Antibody variants against the replication restart protein PriB

The starting design is an antibody Fv that sits against PriB mainly through its three heavy-chain CDR loops. Residues are numbered sequentially along each chain, without an antibody numbering scheme.

The target sequence: MVTTNRLVLSGTVCKTPVRKVSPSGIPHCQFVLEHRSTQQEAGFSRQTWCRMPIVVSGQQSQALTHSITVGSQLTVEGFISCHQGRNGLNKLVLHAEQIEFIDSGD

The starting design: VH: EVQLVQSGAEVKKPGSSVKVSCKASGYIFSHYSISWVRQAPGQGLEWMGEIVPLKGTTYYAQKFQGRVTITADESTSTAYMELSSLRSEDTAVYYCARLLFFTGYFPYWGQGTLVTVSS VL: NFMLTQPHSVSESPGKTVTISCTRSSGSILSDYVQWYQQRPGSAPTTVIHRDNNRPSGVPDRFSGSIDSSSNSASLTISGLKTEDEADYYCQSKDRSTRLTVFGGGTKLTVL

Co-folded model of the target and the binder:
Amino acid sequence: MVTTNRLVLSGTVCKTPVRKVSPSGIPHCQFVLEHRSTQQEAGFSRQTWCRMPIVVSGQQSQALTHSITVGSQLTVEGFISCHQGRNGLNKLVLHAEQIEFIDSGD
Amino acid sequence: EVQLVQSGAEVKKPGSSVKVSCKASGYIFSHYSISWVRQAPGQGLEWMGEIVPLKGTTYYAQKFQGRVTITADESTSTAYMELSSLRSEDTAVYYCARLLFFTGYFPYWGQGTLVTVSS
Amino acid sequence: NFMLTQPHSVSESPGKTVTISCTRSSGSILSDYVQWYQQRPGSAPTTVIHRDNNRPSGVPDRFSGSIDSSSNSASLTISGLKTEDEADYYCQSKDRSTRLTVFGGGTKLTVL
Repeated sequence: MVTTNRLVLSGTVCKTPVRKVSPSGIPHCQFVLEHRSTQQEAGFSRQTWCRMPIVVSGQQSQALTHSITVGSQLTVEGFISCHQGRNGLNKLVLHAEQIEFIDSGD
Repeated sequence: EVQLVQSGAEVKKPGSSVKVSCKASGYIFSHYSISWVRQAPGQGLEWMGEIVPLKGTTYYAQKFQGRVTITADESTSTAYMELSSLRSEDTAVYYCARLLFFTGYFPYWGQGTLVTVSS
Repeated sequence: NFMLTQPHSVSESPGKTVTISCTRSSGSILSDYVQWYQQRPGSAPTTVIHRDNNRPSGVPDRFSGSIDSSSNSASLTISGLKTEDEADYYCQSKDRSTRLTVFGGGTKLTVL
């Protein structure tokens, strides 16, 4: 049985993080990571971009999220899942398990 | 400037425990993982484990599982490594190092802490 | 888990070129980045190469790193060898799937 669900994505936070507490009392921090890159596909260069919704869940995780602002450059690793939005449309969300700030130096 | 300053050398008896500290400065402590690496006299580098700040998750080398505990205190920007049931072969220099998880790279190392285990 | 195997020692004369190998025992060398550290006696390791072939600021360009997928290995090459290059050298990778970090056994470089 295949059980692997891992995504790694680097980008820039493009919307102010939103904090919520679920009915069960679990805190969440939600933001959007904008990715832009040039990839090689079938021998050609391809410009790519996406905006990936990120959620950071749990009390232990919240301290790091206070450093995340619009313009923060991050690498996020976690698992993806679809969530039904308020308009009824499904949206893909990356559930963060590791976040690393990209240093502007080496 | 990033600095990792470790606690001083220790002399311990077999069967006891040691707790080495690693105080970080020059960056936001919760932004990066900390690993612990040791080096016995005349020997190579041996990774012991790490702590990931996002969820406080720890990963340990199988050799040290059950004897090592890695913790962090964000309020003091300090990581700790505790090794229990010490033996003479645990005599080593113990390093903390800041990890970049995507590459696995350690750009910054502490100065090292000598732990000597003798009767 | 995989292992990283290095020669125990290498030696060469000043001005010459030396290559230190780092062979990965299982899985592909391409799966995870390779770092190289230099260590002198009594000192913490310092980086000479990270991400396979990148030099941090301050490392001379005579240090270079490379990957050979056919032999499943990484190499550190030091050209224009100087006596100050005499040290222990370690390769290192992190297995992303297990989160475990692996160091090679180390190579003593002697400059004669």

All structures and binding changes here come from a model's predictions, and none is measured.

The site centres on the target strand running from A96 to F101. In CDR-H1, heavy H31 hydrogen-bonds to target S67 and rests on target F101, while heavy Y32 lies against target E100 and bonds to the backbone of target F101. In CDR-H2, heavy V52 touches target Q98, and heavy L54 fits between the strand and the helical target residues S61 and L64. From CDR-H3, heavy L100 meets target E100, heavy F101 spreads over target T75, E77 and Q98 to E100, and heavy F102 reaches target V8. Light R99 forms a salt bridge with target E77, close to the like charge of target R6.

With heavy L100->Q, predicted binding to the target is reduced. The leucine lies against target E100, and the glutamine trades that contact for a hydrogen bond to target D106, while the backbone of heavy F102 gains one to target E100. Two new hydrogen bonds apparently do not repay the lost packing, perhaps because water can satisfy the same groups. The start remains the working design.

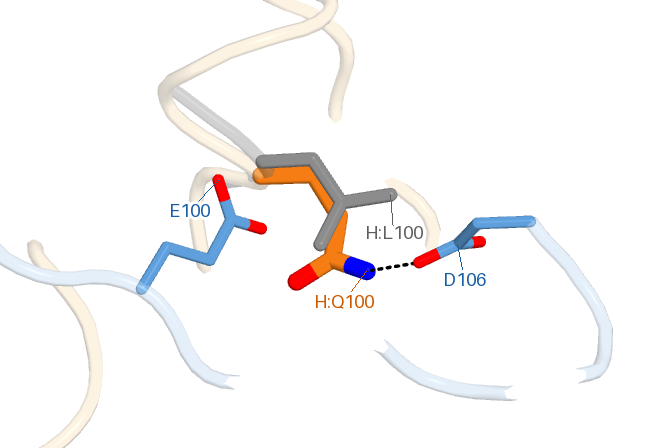
Heavy L100->Q beside target E100 and D106, with the old side chain in gray, the new one in orange and target residues in blue. Dashes in these pictures mark polar contacts in a single prediction; only those that persist from model to model count as bonds in the text.

Heavy L100->Y is probably a neutral change, by the prediction. The tyrosine keeps the contact with target E100 and extends to target D106, which it both touches and hydrogen-bonds. Glutamine also reaches D106, so the comparison suggests that covering target E100 matters more than that bond. The working design keeps its leucine.

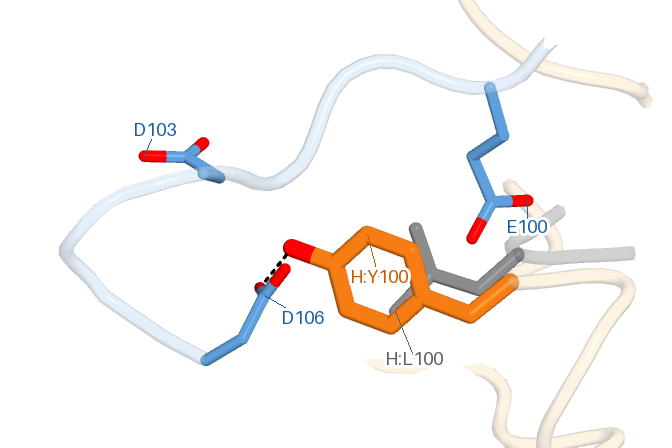
Heavy L100->Y with target E100, D103 and D106.

The modelled binding of the heavy I28->V variant parallels that of the working design. This CDR-H1 residue only grazes target S67, with or without the extra methyl group. Elsewhere, heavy L100 picks up target D106 and heavy F101 lets go of target I99. Position 28 seems too peripheral for so small a trim to matter, and isoleucine stays.

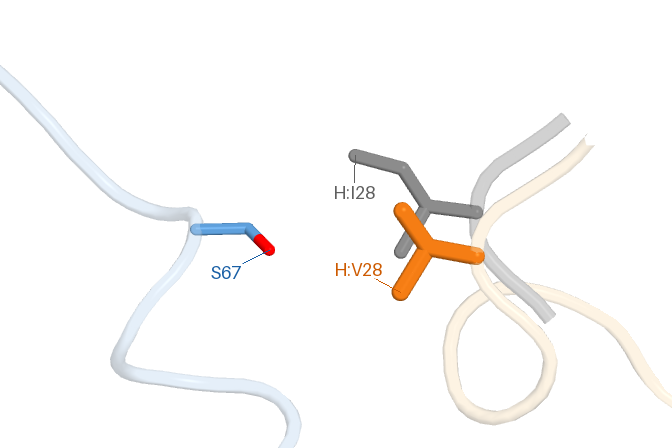
Heavy I28->V with target S67.

The interaction made by the heavy L100->G variant is predicted to lose strength against the working design. The model cannot place this variant with confidence, so there are no new contacts to read. Glycine removes the side chain that covers target E100 and may also loosen CDR-H3, but either explanation is conjecture. The mutation is dropped.

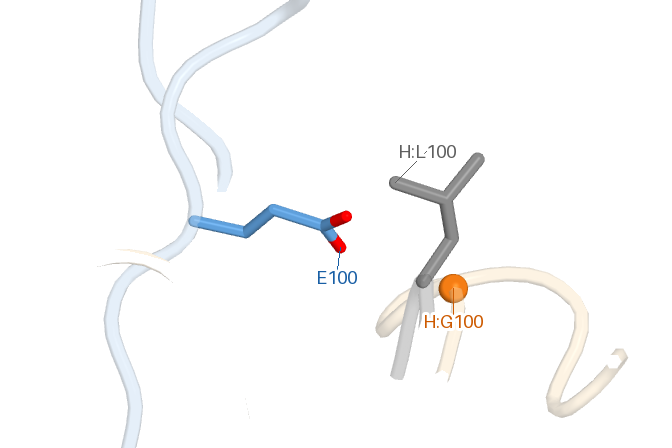
Heavy L100->G with target E100.

The light S57->H variant shows essentially unchanged predicted binding. Neither serine nor histidine at this CDR-L2 position makes a lasting contact with the target, so the larger ring presumably has nothing to engage or obstruct. Serine is retained.

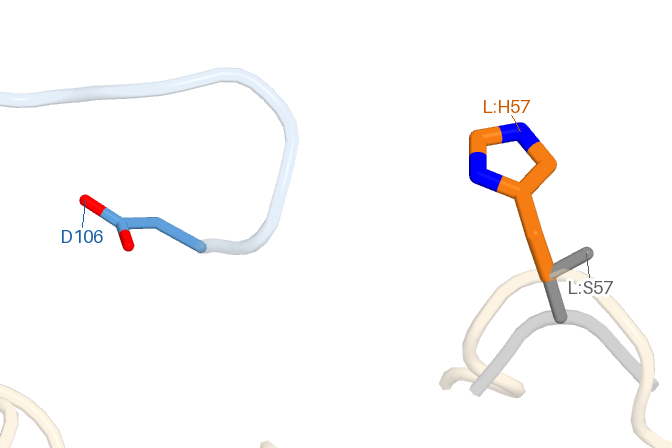
Light S57->H with target D106.

The computed effect of heavy L99->T on binding is favorable. Both side chains only brush target E100, and the differences appear further along CDR-H3. Heavy L100 gains target D106, and heavy F102 gains target E77 and E100, while heavy F101 withdraws from target T75, E77 and I99. The smaller, beta-branched threonine probably acts indirectly, letting the loop settle with heavy F102 taking more of the interface. T99 enters the working design.

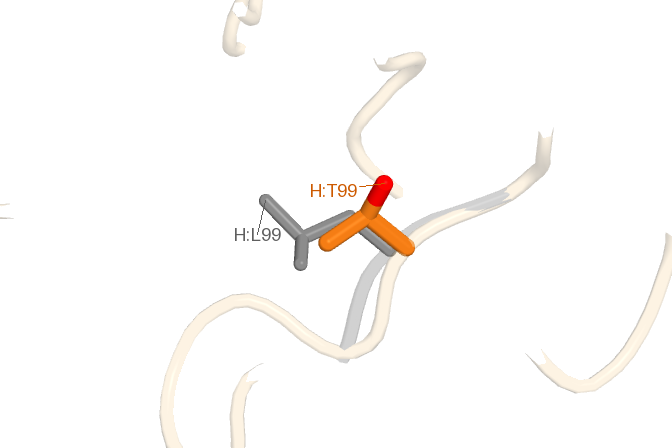
Heavy L99->T, with no target residue near enough to be drawn.

After heavy Y32->K, predicted binding is improved. In the working design the tyrosine now only leans on target E100. Lysine hydrogen-bonds to the backbone of target F101 and forms salt bridges with target D103 and D106. A long, flexible side chain ending in a positive charge is a natural partner for this acidic C-terminal tail, which likely explains the gain. K32 is carried forward alongside T99.

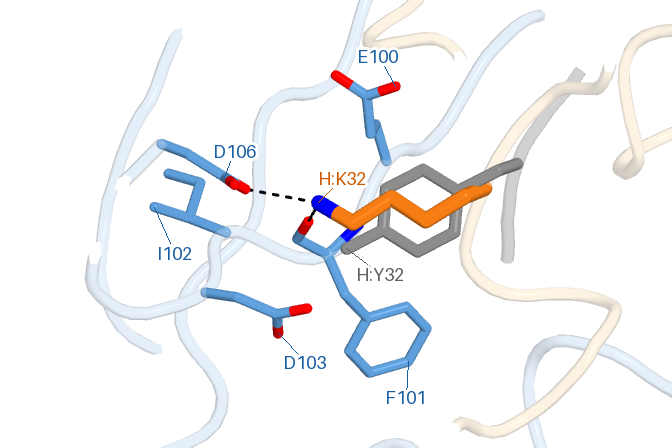
Heavy Y32->K with target E100, F101, I102, D103 and D106.

Heavy K32->Q gives what is expected to be a far worse binder. Both salt bridges and the backbone hydrogen bond disappear, leaving glutamine in only glancing contact with target E100, F101, D103 and D106. Heavy R98 picks up a salt bridge to target D106 and heavy H31 settles against target S67, without making up the loss. Since glutamine is fairly long and polar but neutral, the result points to the charge as the important feature. Lysine stays.

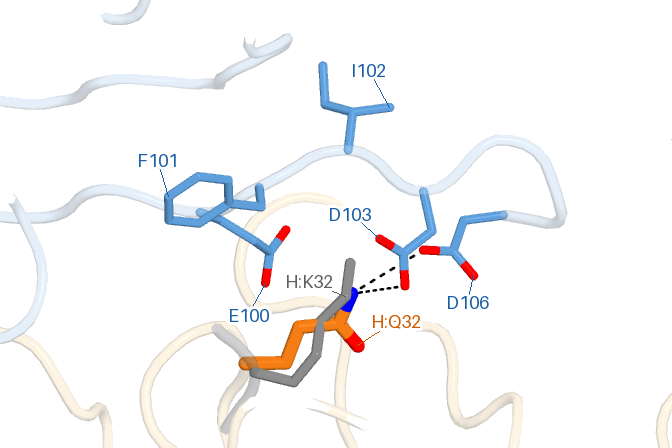
Heavy K32->Q with target E100, F101, I102, D103 and D106.

In predicted binding, the heavy H31->Y variant underperforms the working design. Either ring lies against target F101, but only histidine hydrogen-bonds to target S67. Next door, heavy K32 also loses its salt bridge to target D103. The spot seems to suit a compact ring with its own hydrogen-bonding nitrogens, whereas the longer tyrosine may nudge CDR-H1 out of position. Histidine is kept.

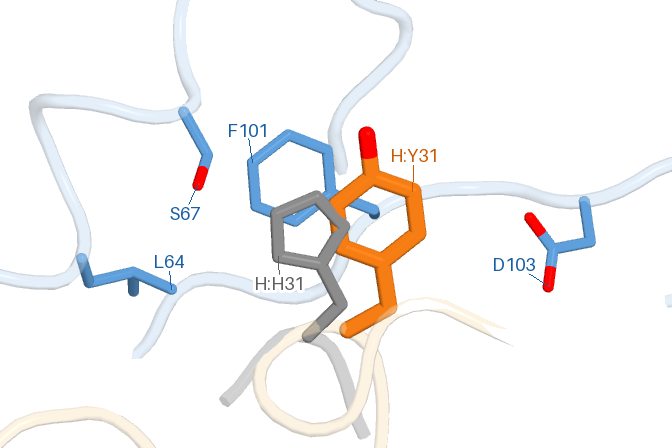
Heavy H31->Y with target L64, S67, F101 and D103.

The modelled interaction of the heavy V52->E variant gains strength over the working design. By this stage the valine hardly reaches target Q98, whereas the longer glutamate lies against it, and heavy K32 adds a contact with target E100. An acid is a surprising fit for so acidic a site, and it makes no salt bridge or hydrogen bond to the target. Its reach may be what helps, though the contacts explain this only in part. E52 joins K32 and T99 in the working design.

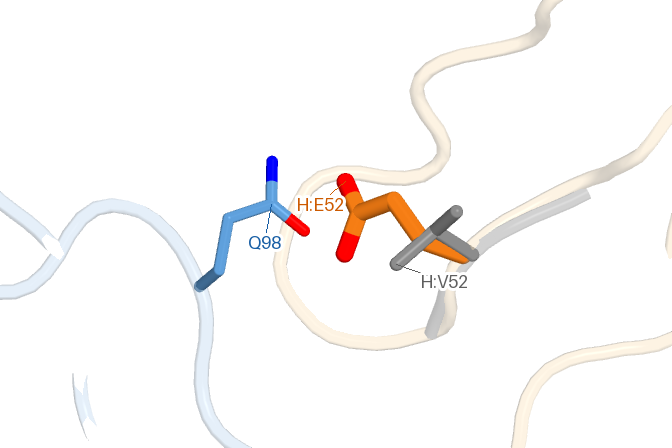
Heavy V52->E with target Q98.

The heavy F101->H variant shows about the same computed binding as the working design. Histidine does what phenylalanine does here, resting its ring on target Q98 while its backbone hydrogen-bonds to target E100. A smaller, more polar ring appears adequate against this polar patch. With nothing gained, phenylalanine remains.

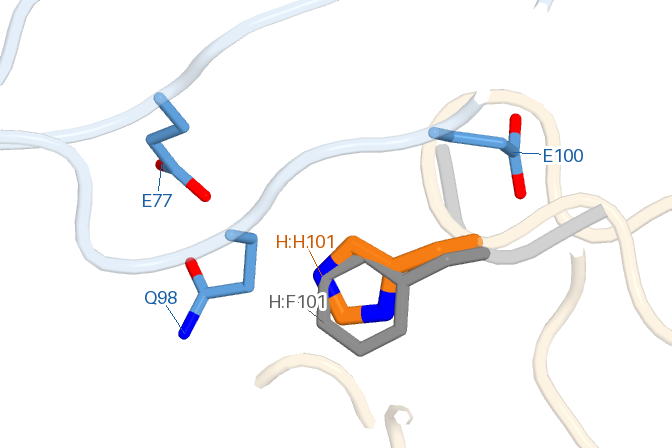
Heavy F101->H with target E77, Q98 and E100.

The predicted effect of heavy F102->L is strongly detrimental. The phenylalanine spans target V8, T75, E77, Q98 and E100, drawn from three strands, and leucine holds only T75, E77 and Q98. The losses extend to the other loops, as heavy K32 stops packing against target E100, heavy E52 against target Q98 and heavy L54 against target I99. New contacts from heavy H31, K32 and K55, to target S67, D103 and Q60 respectively, do not compensate. Hydrophobicity alone seems insufficient, and the broad, flat ring probably helps seat the whole Fv. F102 stays.

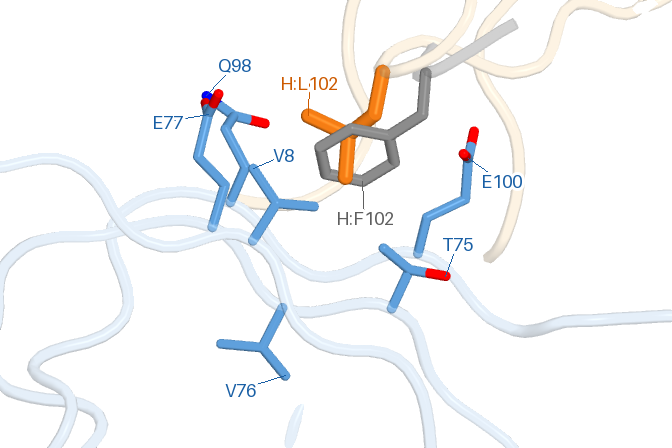
Heavy F102->L with target V8, T75, V76, E77, Q98 and E100.

With heavy K55->Q, binding is predicted to fall. This CDR-H2 lysine lies along target E97, and its backbone hydrogen-bonds to target Q60. Glutamine gives up both and moves onto target L64. CDR-H1 shifts as well: heavy H31 swaps its hydrogen bond from target S67 to D103, and heavy K32, though now touching target D103, loses its salt bridge there and its contact with target E100. A positive charge near target E97 may help hold the pose even without a salt bridge. The working design keeps K55.

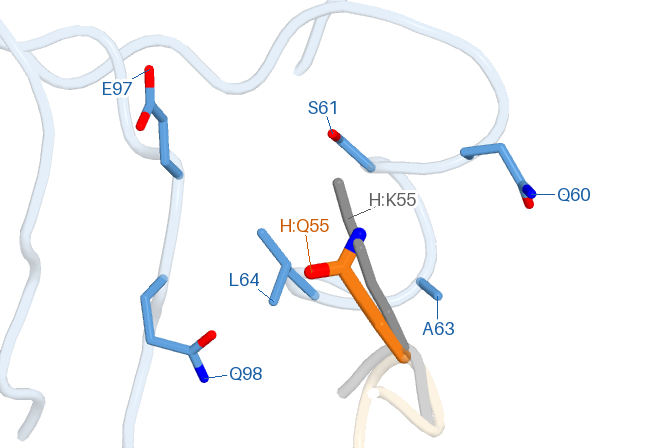
Heavy K55->Q, with the old binder laid onto the new pose, beside target Q60, S61, A63, L64, E97 and Q98.

Heavy F101->S is, by the prediction, a worse binder. Serine keeps the backbone hydrogen bond to target E100 and adds another from its side chain, but it no longer covers target Q98. Two CDR-H2 hydrogen bonds also go, from the heavy K55 backbone to target Q60 and from heavy Y59 to target Q98. As histidine is tolerated here, the position seems to need a ring, or at least that much bulk, more than an extra hydrogen bond. The mutation is not kept.

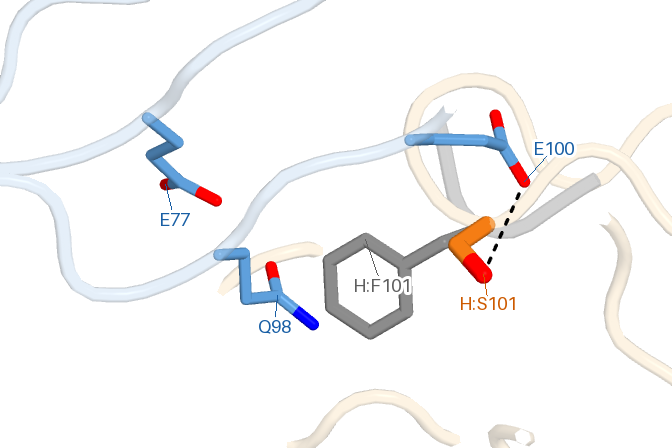
Heavy F101->S with target E77, Q98 and E100.

The heavy K32->Q variant, now made with heavy E52 present, falls far below the working design in predicted binding. Lysine's packing against target E100, its bond to the target F101 backbone and its salt bridges to target D103 and D106 give way to faint contact with E100 and F101. Light R51 also loses its hydrogen bond to the backbone of target D106. A large loss in both backgrounds strengthens the case for a positive charge here, and K32 stays.

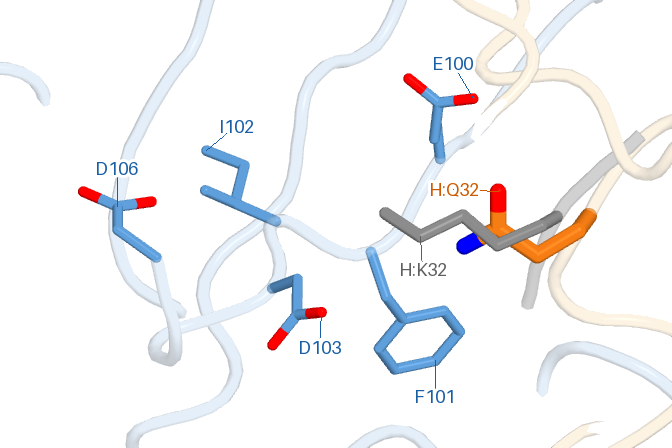
Heavy K32->Q shown against target E100, F101, I102, D103 and D106.

The best design of the series is heavy Y32->K + V52->E + L99->T. It is predicted to bind far better than the start, and its interface is modelled with confidence.

Its sequence: VH: EVQLVQSGAEVKKPGSSVKVSCKASGYIFSHKSISWVRQAPGQGLEWMGEIEPLKGTTYYAQKFQGRVTITADESTSTAYMELSSLRSEDTAVYYCARTLFFTGYFPYWGQGTLVTVSS VL: NFMLTQPHSVSESPGKTVTISCTRSSGSILSDYVQWYQQRPGSAPTTVIHRDNNRPSGVPDRFSGSIDSSSNSASLTISGLKTEDEADYYCQSKDRSTRLTVFGGGTKLTVL

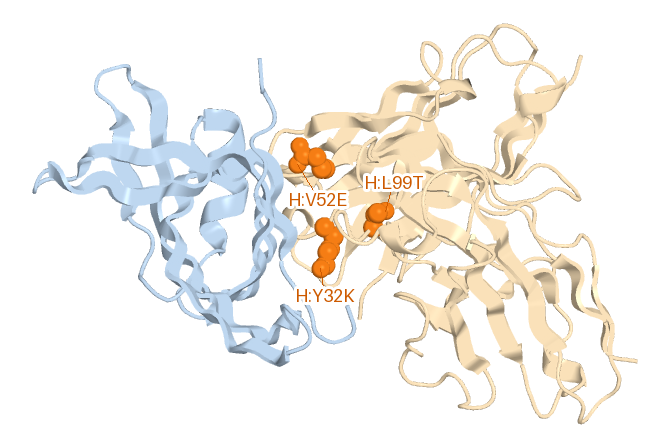
The whole final complex, with the target in pale blue, the binder in pale orange and the side chains that differ from the start as orange spheres.

Against PriB, the predictions favor a binder that covers the exposed strands and brings positive charge to the acidic tail. The clearest requirements are a lysine at heavy 32, pairing with target D103 and D106, and a broad aromatic side chain at heavy 102, lying across the strands. Around these, the predictions favor histidine at heavy 31 for target S67, lysine at heavy 55 beside target E97, a ring at heavy 101 over target Q98, and a bulky residue such as leucine or tyrosine at heavy 100 over target E100. Glutamate is preferred to valine at heavy 52, and threonine to leucine at heavy 99, the latter probably for loop shape. Heavy L54 makes extensive contacts, and heavy R98 and light R99 form salt bridges with target D103 and E77 respectively, though no variant tests them.

The changes to avoid, on these predictions, are neutralizing either lysine, shrinking heavy 102 to an aliphatic side chain, enlarging heavy 31 to tyrosine, and giving up packing at heavy 100 or 101, even in return for a new hydrogen bond.